Reading the interface of a minibinder against a HIT family protein

The starting design is a helical minibinder of 89 residues, modelled with its first helix lying along a HIT family protein from Salinisphaera sp. Its structures, and every gain, loss or tie described here, come from computation rather than measurement.

Target sequence: MTPPVRIAPIVLYPEPTPMDINEQLLADCHMLGSLERASVLLHRNASVGWLILVVDTAAIDWHQLDDDEHARVAAQVRALSRFVANEFEADKLNVATLGNQVAQMHIHIIARHRNDPCWPRPVWGNLDQSSDYSATMIATLRDRLVGELGLETAGLA

Starting binder sequence: NERRRHDLYSAFRNLLIIIRHENKDISEEQLAALRENKRRSVDAAERRDEEGARRYFDRFMALVSTDSEAVREHAREAEEELESVFRRQ

Folding the sequences together gives this model.
């Protein structure tokens, strides 16, 4: 009697496809991982703690999100804001959308500190290029987000 | 200059993030002491007090209980930024 052939489980659901992220955002940021229908990026300018939530949506602005999307995104922004404030020891957060150059919906969550390079001005137009994060620092922030928010990192590196 | 002092703040912040990550059981008392020495070192550097900035950096490092390559690397980075603040007077 021959042993039964082991058949790999049939995949009944398609594997999740990573969302497409605008090339300029990927040029300016490190990809940390994903949340439900969203990606979390770390801006390369290490002089301020700056996360970006990229929303997997056809909407380009807040008012175009349907009720379920709006509630989900608001909860994600609040959770990331708590993380950014605590992790980077912010005196204040700046939470904003602009989108004039990159229309893909993305929300900036920026830890501001009285000692940051451009306090009290907004970072846009007032923040020079600075050192990037080390690979160790990026990995640490990613691990912290996994533990604090359940960030998904499958398929990254 | 001012940019280099901001770079010291950032390097010190990153060092503390690494330490907190690797010592998940850090007590509030230990964390408060680390934060206080970080703040005092940065404040001393802003006042151009090199001896004070070095003293509080050394006190910060004396409180670190974690010994890893990541901590050593980031500590070296923060020390290099501290030295850089005073090299260009």
């Amino acid at each position: 009697m021959t042993p039964p052939v082991r058949i790999a489980p049939i995949v009944l659901y398609p594997e999740p496809t990573p969302m497409d992220i605008n090339e300029q955002l990927l040029a300016d940021c490190h990809m940390l991982g994903s949340l439900e229908r969203a990606s979390v990026l770390l801006h390369r300018n290490a002089s301020v703690g700056w996360l970006i939530l990229v929303v997997d949506t056809a909407a380009i602005d807040w008012h175009q999100l349907d009720d379920d999307e709006h509630a989900r995104v608001a909860a994600q922004v609040r959770a990331l804001s708590r993380f950014v404030a605590n992790e980077f020891e912010a005196d204040k957060l700046n939470v904003a959308t602009l989108g004039n150059q990159v229309a893909q919906m993305h929300i900036h969550i920026i830890a501001r500190h009285r000692n940051d390079p451009c306090w009290p001005r907004p970072v846009w137009g007032n923040l020079d290029q600075s050192s990037d994060y080390s690979a160790t620092m990026i990995a640490t922030l990613r691990d912290r987000l996994v533990g604090e928010l359940g960030l998904e990192t499958a398929g990254l590196a | 200059n001012e940019r280099r002092r901001h770079d010291l703040y950032s390097a010190f912040r990153n060092l503390l993030i690494i330490i907190r990550h690797e010592n998940k059981d850090i007590s509030e008392e230990q964390l408060a002491a680390l934060r206080e020495n970080k703040r005092r070192s940065v404040d001393a550097a802003e006042r151009r007090d090199e001896e004070g900035a070095r003293r509080y950096f050394d006190r910060f490092m004396a409180l670190v209980s974690t010994d890893s390559e990541a901590v050593r690397e980031h500590a070296r980075e923060a020390e290099e930024e501290l030295e850089s603040v005073f090299r260009r007077q």

Early in helix 1, binder H6 and Y9 meet the target loop running from H113 to P117. Binder R13 hydrogen-bonds to the backbone of target A46 and rests against target F88. Further along, binder N14, I17 and I18 gather around target M137, and binder H21 lies against target T140, D143 and R144. From helix 2, binder R35 and K38 form salt bridges with target E89, while H74 in helix 4 meets target S134 and T136.

All changes are in the binder. Each design is built on and compared with the baseline, the best design up to that point.

1. Q: What does S10H+N14F, in helix 1, do to the starting design? A: Predicted affinity is lower, and the baseline stays. Binder S10 only grazes target A46 and S47, while N14 rests against target M137. With both enlarged, the binder has no reliable placement. The rings may crowd the interface, though neither can be blamed individually.

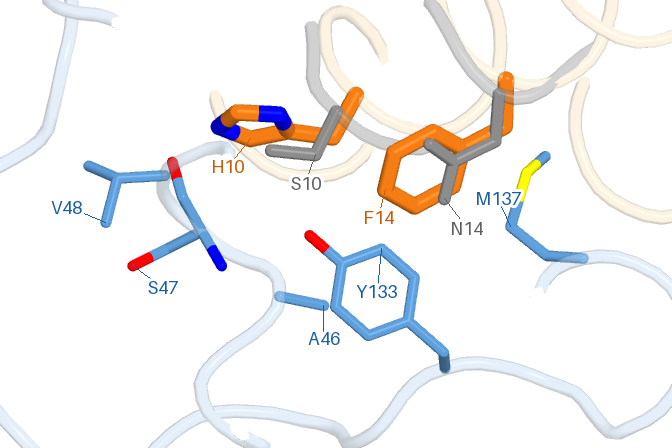
S10H+N14F is shown near target A46, S47 and M137, with old side chains gray, new ones orange and target residues blue. Each close-up shows one of several predicted models, with close polar atoms joined by dashes; only those that persist from model to model count as bonds in the text.

2. Q: How does N14A+E46R fare? A: It is predicted to bind worse and is set aside. Alanine offers less surface to target M137 than binder N14 does, and arginine reverses the charge at binder position 46, in helix 2 beside target N115. The binding geometry becomes uncertain, so the new contacts cannot be read.

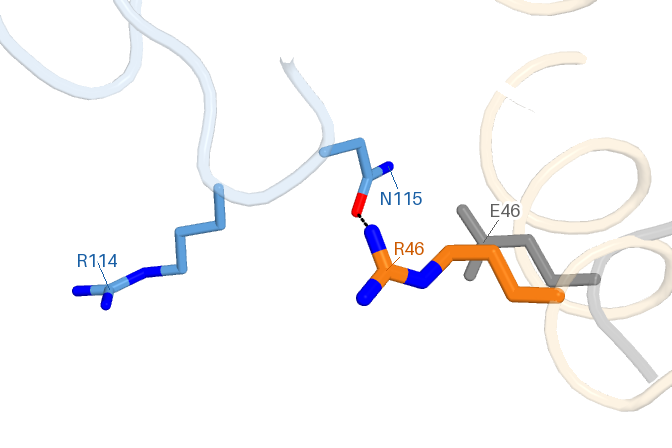
E46R is shown with target R114 and N115.

3. Q: What follows from L16F+I18P, both in helix 1? A: The pair is expected to hurt and is not kept. Binder F16 makes fuller contact with target E89 than leucine does, but P18 retains only target M137, giving up T140. Binder N14 also loses M137, although binder S10 and R13 gain hydrogen bonds. Proline lacks the backbone NH that a helix relies on, so distortion is a plausible cause.

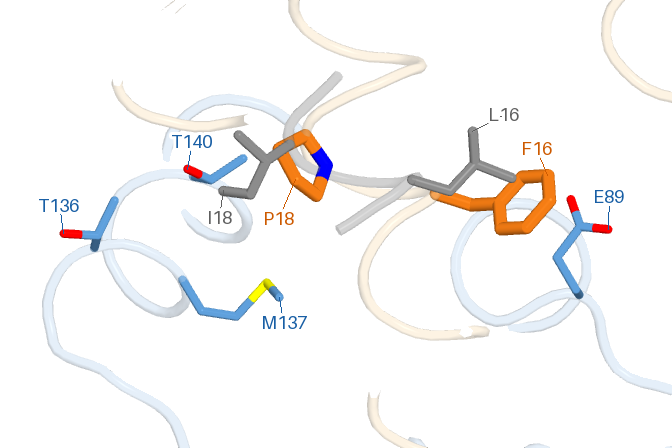
L16F+I18P is shown with target E89, T136, M137 and T140.

4. Q: What is the effect of R3Y+I17Y? A: It is predicted to weaken binding, leaving the baseline in place. Binder R3 merely brushes target Q129, whereas I17 nestles among target E87, F88 and M137. Tyrosine may be too bulky for that spot, but the new complex is too uncertain to confirm this or to clear R3Y.

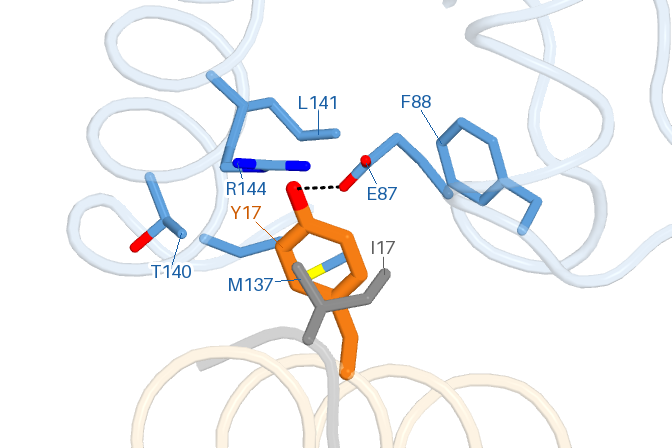
I17Y is shown among target E87, F88, M137 and L141.

5. Q: What about R59Q alone, in helix 3? A: It is predicted to be beneficial and becomes the baseline. Neither arginine nor glutamine holds a lasting contact with the target, so the contacts do not explain the gain. An indirect effect through the binder's charge or fold is possible.

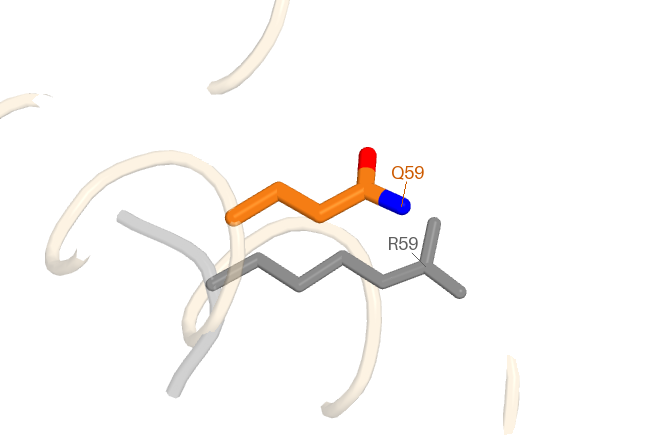
R59Q is shown with no target residue near enough to draw.

6. Q: How does L16R+K38H compare with the new baseline? A: Its predicted affinity is lower, so it is dropped. Binder R16 forms a salt bridge with target E89, but the one from K38 disappears with histidine, which is shorter and usually uncharged. Binder H74 also trades contact with target M137 for a hydrogen bond to target S134. Salt bridges to the same partner are apparently not always interchangeable.

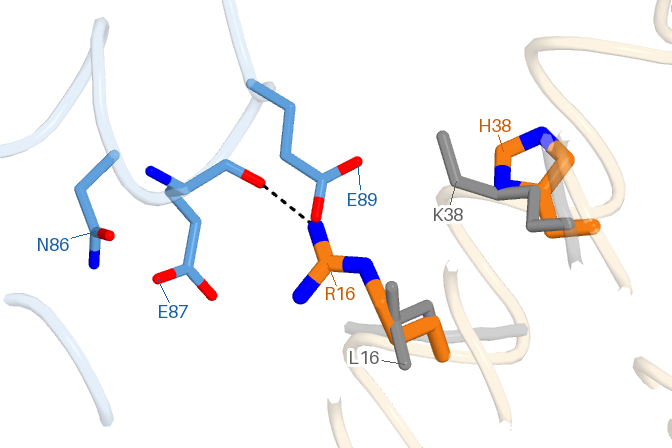
L16R+K38H is shown with target N86, E87 and E89.

7. Q: What happens with Y9N+E73K? A: This design is predicted to bind far worse and is discarded. Binder Y9 lies against target H113, while E73, in helix 4, only skims target T136. No dependable arrangement emerges after the changes. Small, polar asparagine may fail to cover H113, though the charge reversal could contribute too.

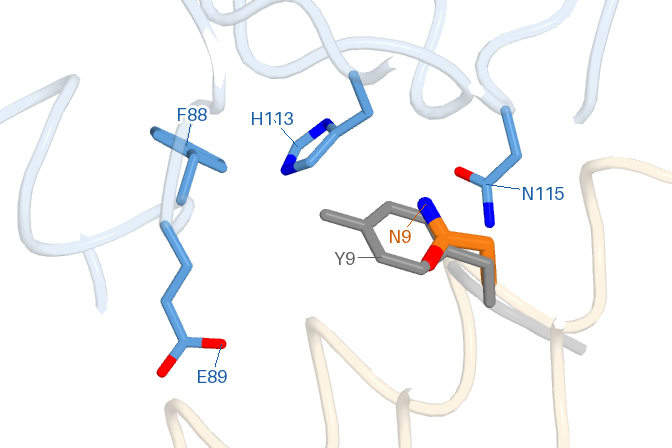
Y9N is shown with target F88, H113 and N115.

8. Q: What comes of L16R+I17F+E46L+H74L? A: The set is predicted to be strongly deleterious, and the baseline holds. It puts a ring where binder I17 meets target F88 and M137, removes binder E46's hydrogen bond to target N115, and replaces H74 against target T136 and M137. The binder's position becomes uncertain. Crowding at position 17 would fit design 4 as well, but neither design isolates it.

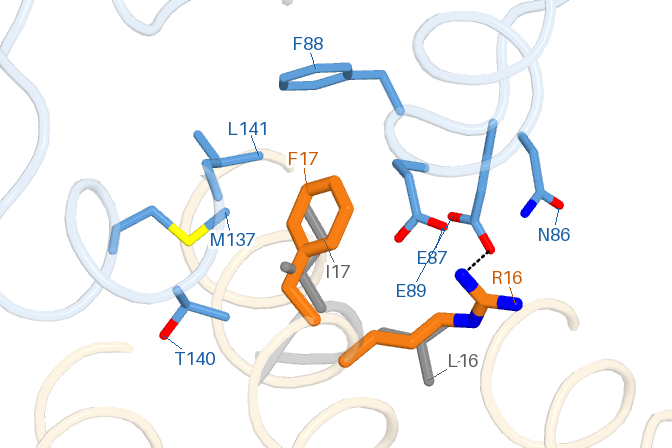
L16R and I17F are shown with target E87, F88, E89 and M137.

9. Q: What does Y9F do by itself? A: It is predicted to be neutral and is not adopted here. Binder F9 keeps the contact with target H113 and also touches target N115. Phenylalanine is tyrosine without the hydroxyl, so that group appears dispensable.

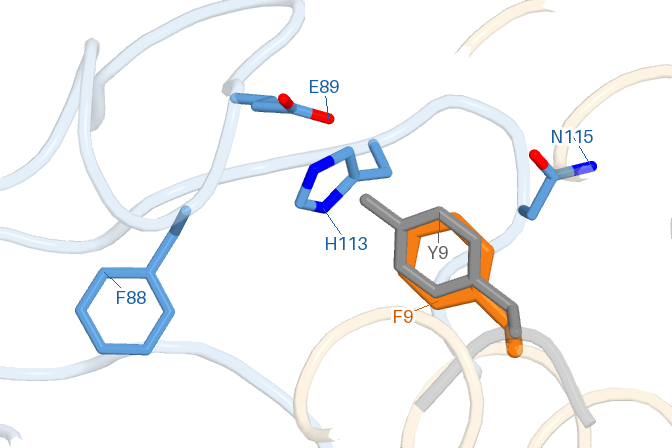
Y9F is shown beside target H113 and N115.

10. Q: Where does H21R+E46I lead? A: Predicted affinity is much lower, and the baseline is unchanged. Binder H21 lies against target T140, D143 and R144, and binder E46 hydrogen-bonds to target N115. Arginine would bring a positive charge near R144, while isoleucine's side chain cannot hydrogen-bond. Either might matter, and the modelled complex is too unreliable to say which.

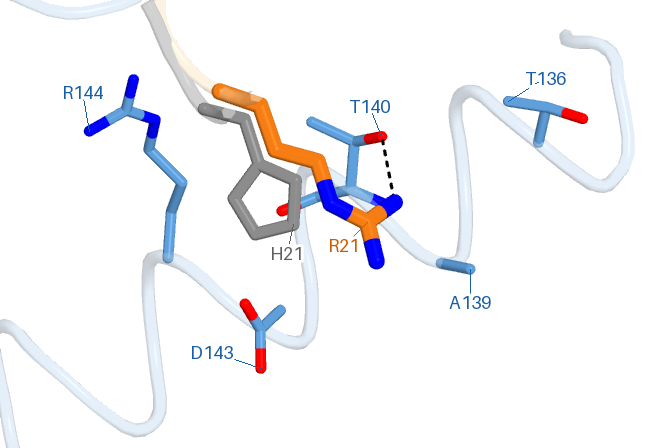
H21R is shown with target T140, D143 and R144.

11. Q: How does R20K+G52S turn out? A: It is predicted to strengthen binding and is carried forward. The contacts do not show why. Binder K20 loses arginine's salt bridge with target E87 and hydrogen bond to the backbone of target N86, yet remains near positively charged target R144. Binder H21 also loses target D143. Binder S52 makes no stable target contact, though replacing flexible glycine might steady helix 3.

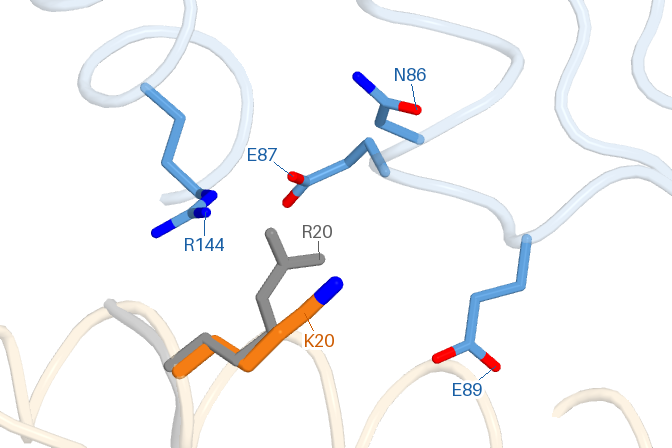
R20K is shown with target N86, E87 and R144.

12. Q: What does Y9F+S10V do on this baseline? A: The pair is expected to help, and both changes are kept. Binder F9 stays against target H113 without tyrosine's hydrogen bond, and V10 settles onto target S47, which serine hardly reaches. Binder H6 gains a hydrogen bond to that residue's backbone. Binder K20 bridges to target E87 and binder H21 regains target D143, while binder R35 loses its bridge to target E89. Since Y9F was neutral earlier, valine's compact nonpolar surface is the likelier source of the gain.

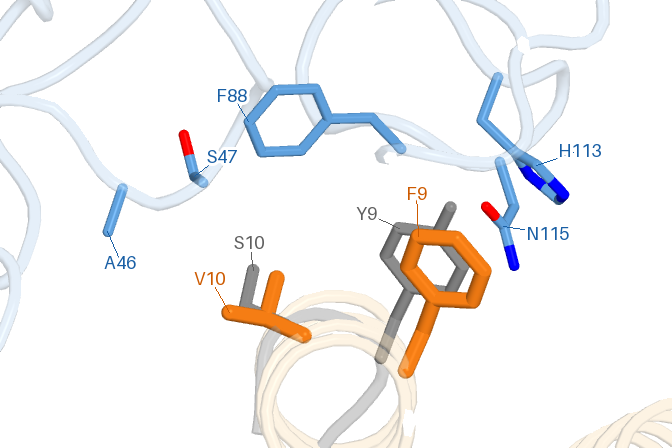
Y9F+S10V is shown with target A46, S47, H113 and N115.

13. Q: What is the result of V10E+R13K+L16D+H74E? A: It is predicted to weaken binding sharply and is not kept. Acids replace binder V10 against target S47, L16 near acidic target E89, and H74 against target T136 and M137. Lysine replaces the arginine that reaches the backbone of target A46. No trustworthy placement remains. Burying charge and repelling E89 are both plausible costs, but they cannot be separated.

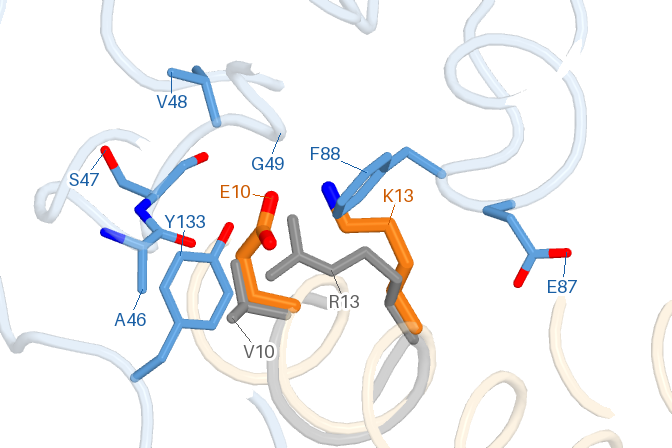
V10E and R13K are shown with target A46, S47 and F88.

14. Q: How does Q30E+E46D, in helix 2, compare? A: Predicted affinity is about the same, so the baseline stays. Binder position 30 has no lasting target contact either way. The shorter binder D46 loses the hydrogen bond to target N115, while binder R35 recovers its salt bridge with target E89. The lost bond may be minor, or offset.

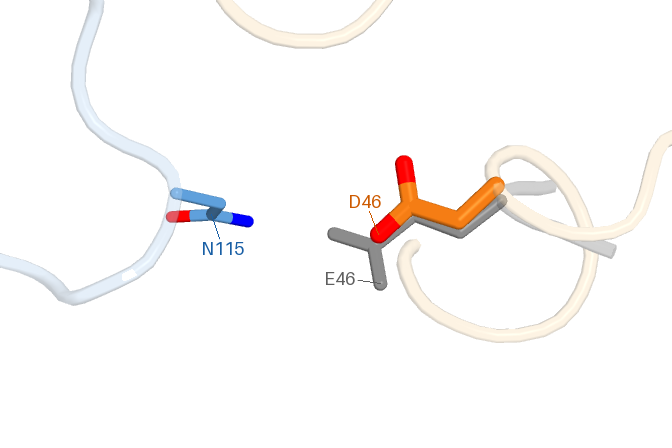
E46D is shown beside target N115.

15. Q: What does E2R+H6Q do at the start of helix 1? A: It is predicted to be neutral and is left behind. Binder R2, like E2, finds no stable partner here. Binder Q6 keeps target P117 but loses histidine's contact with target D116 and hydrogen bond to the backbone of target S47. The bridge from binder R35 to target E89 returns, perhaps compensating.

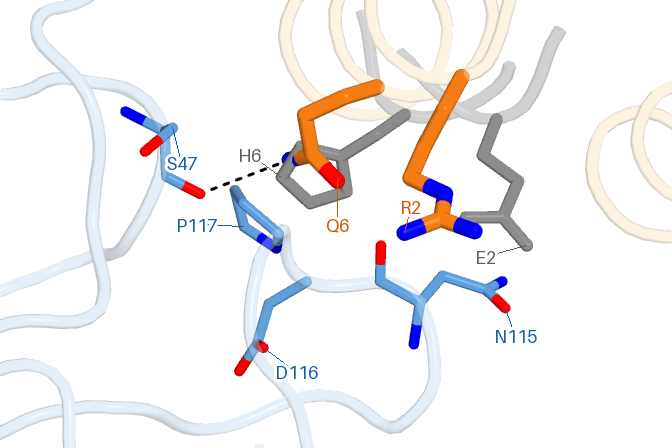
E2R+H6Q is shown with target S47, N115, D116 and P117.

16. Q: And F9L+E46W? A: The pair is expected neither to help nor to hurt, and is not adopted. Binder L9 touches target H113 and N115, suggesting that this position needs nonpolar bulk more than a ring. Binder W46 leans on target N115 instead of hydrogen-bonding to it, and binder R35 again bridges to target E89.

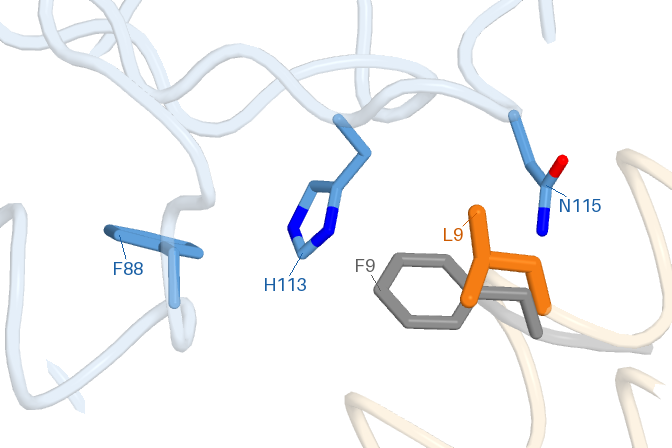
F9L is shown with target F88, H113 and N115.

17. Q: What is the outcome of E2R+R35K+V42I+R88P? A: It is predicted to bind better and becomes the baseline. Binder R2 now hydrogen-bonds to the backbones of target D116 and W119, a reach that suits arginine's long side chain. Binder K35 loses arginine's hydrogen bond to target N86, while binder I42 in helix 2 and P88 in the tail make no lasting target contact. R2 is a tempting explanation, but it forms no such bonds in design 15, so the credit belongs to the set.

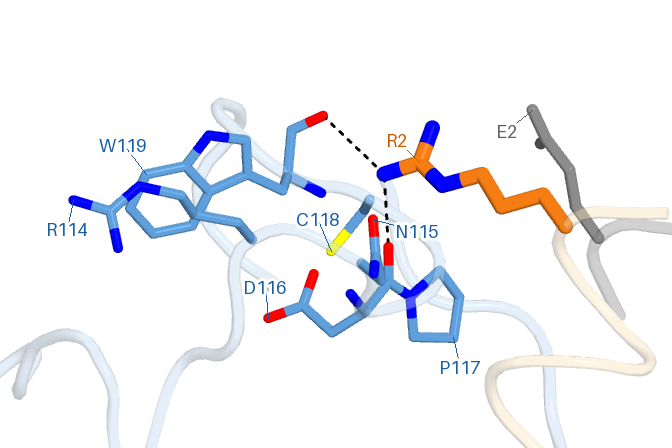
E2R is shown by the target loop containing D116, P117 and W119.

18. Q: What does R13E do alone? A: It is predicted to be strongly deleterious and is not kept. Binder E13 still touches target F88 but loses the hydrogen bond to the backbone of target A46. Arginine can donate to a backbone carbonyl, whereas glutamate cannot, and the new negative charge may also be repelled by target E87 and E89.

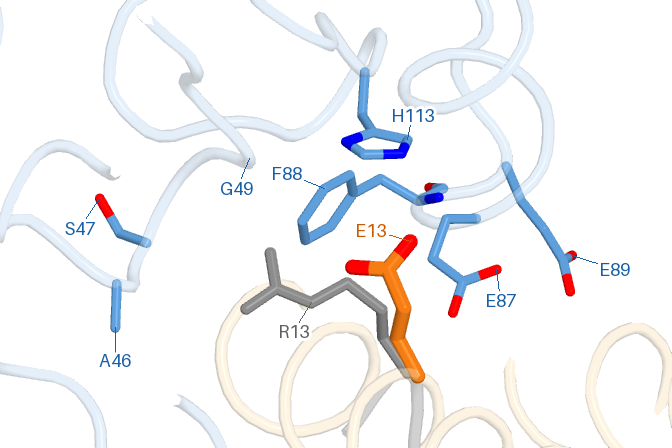
R13E is shown with target A46, E87, F88 and E89.

The best design overall is design 17, which carries E2R+Y9F+S10V+R20K+R35K+V42I+G52S+R59Q+R88P. It is predicted to bind far better than the start, and its interface is modelled with confidence.

Final binder sequence: NRRRRHDLFVAFRNLLIIIKHENKDISEEQLAALKENKRRSIDAAERRDEESARRYFDQFMALVSTDSEAVREHAREAEEELESVFRPQ

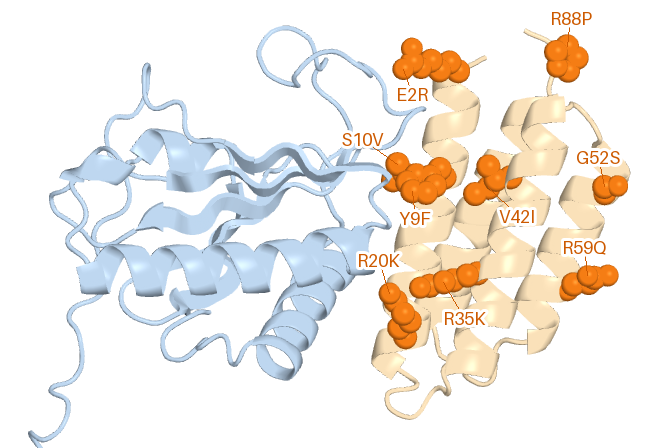
The whole final complex is shown with the target pale blue, the binder pale orange and side chains that differ from the start as orange spheres.

Against this target, the predictions favor a binder whose first helix carries most of the interface. The clearest preference is for arginine at binder position 13, donating a hydrogen bond to the backbone of target A46 and resting on target F88. Binder position 9 suits tyrosine, phenylalanine or leucine against target H113, and position 10 appears to suit a small nonpolar residue such as valine against target S47.

With less certainty, because these positions change only in combination, the predictions favor keeping binder N14, I17 and I18 around target M137, binder H21 by target T140 and D143, and binder H74 by target T136. Lysines at binder positions 20 and 38 pair with target E87 and E89, and binder R2 can reach the backbone of the target's D116 to W119 loop. Binder positions 6 and 46 tolerate some substitution, and changes away from the interface, such as R59Q, can also help.

The predictions argue most directly against glutamate at binder position 13. They also suggest avoiding large rings at binder positions 10, 14 and 17, proline within helix 1, asparagine at 9, arginine at 21, and added acids at 10, 16 and 74, although each of these is seen only alongside other changes.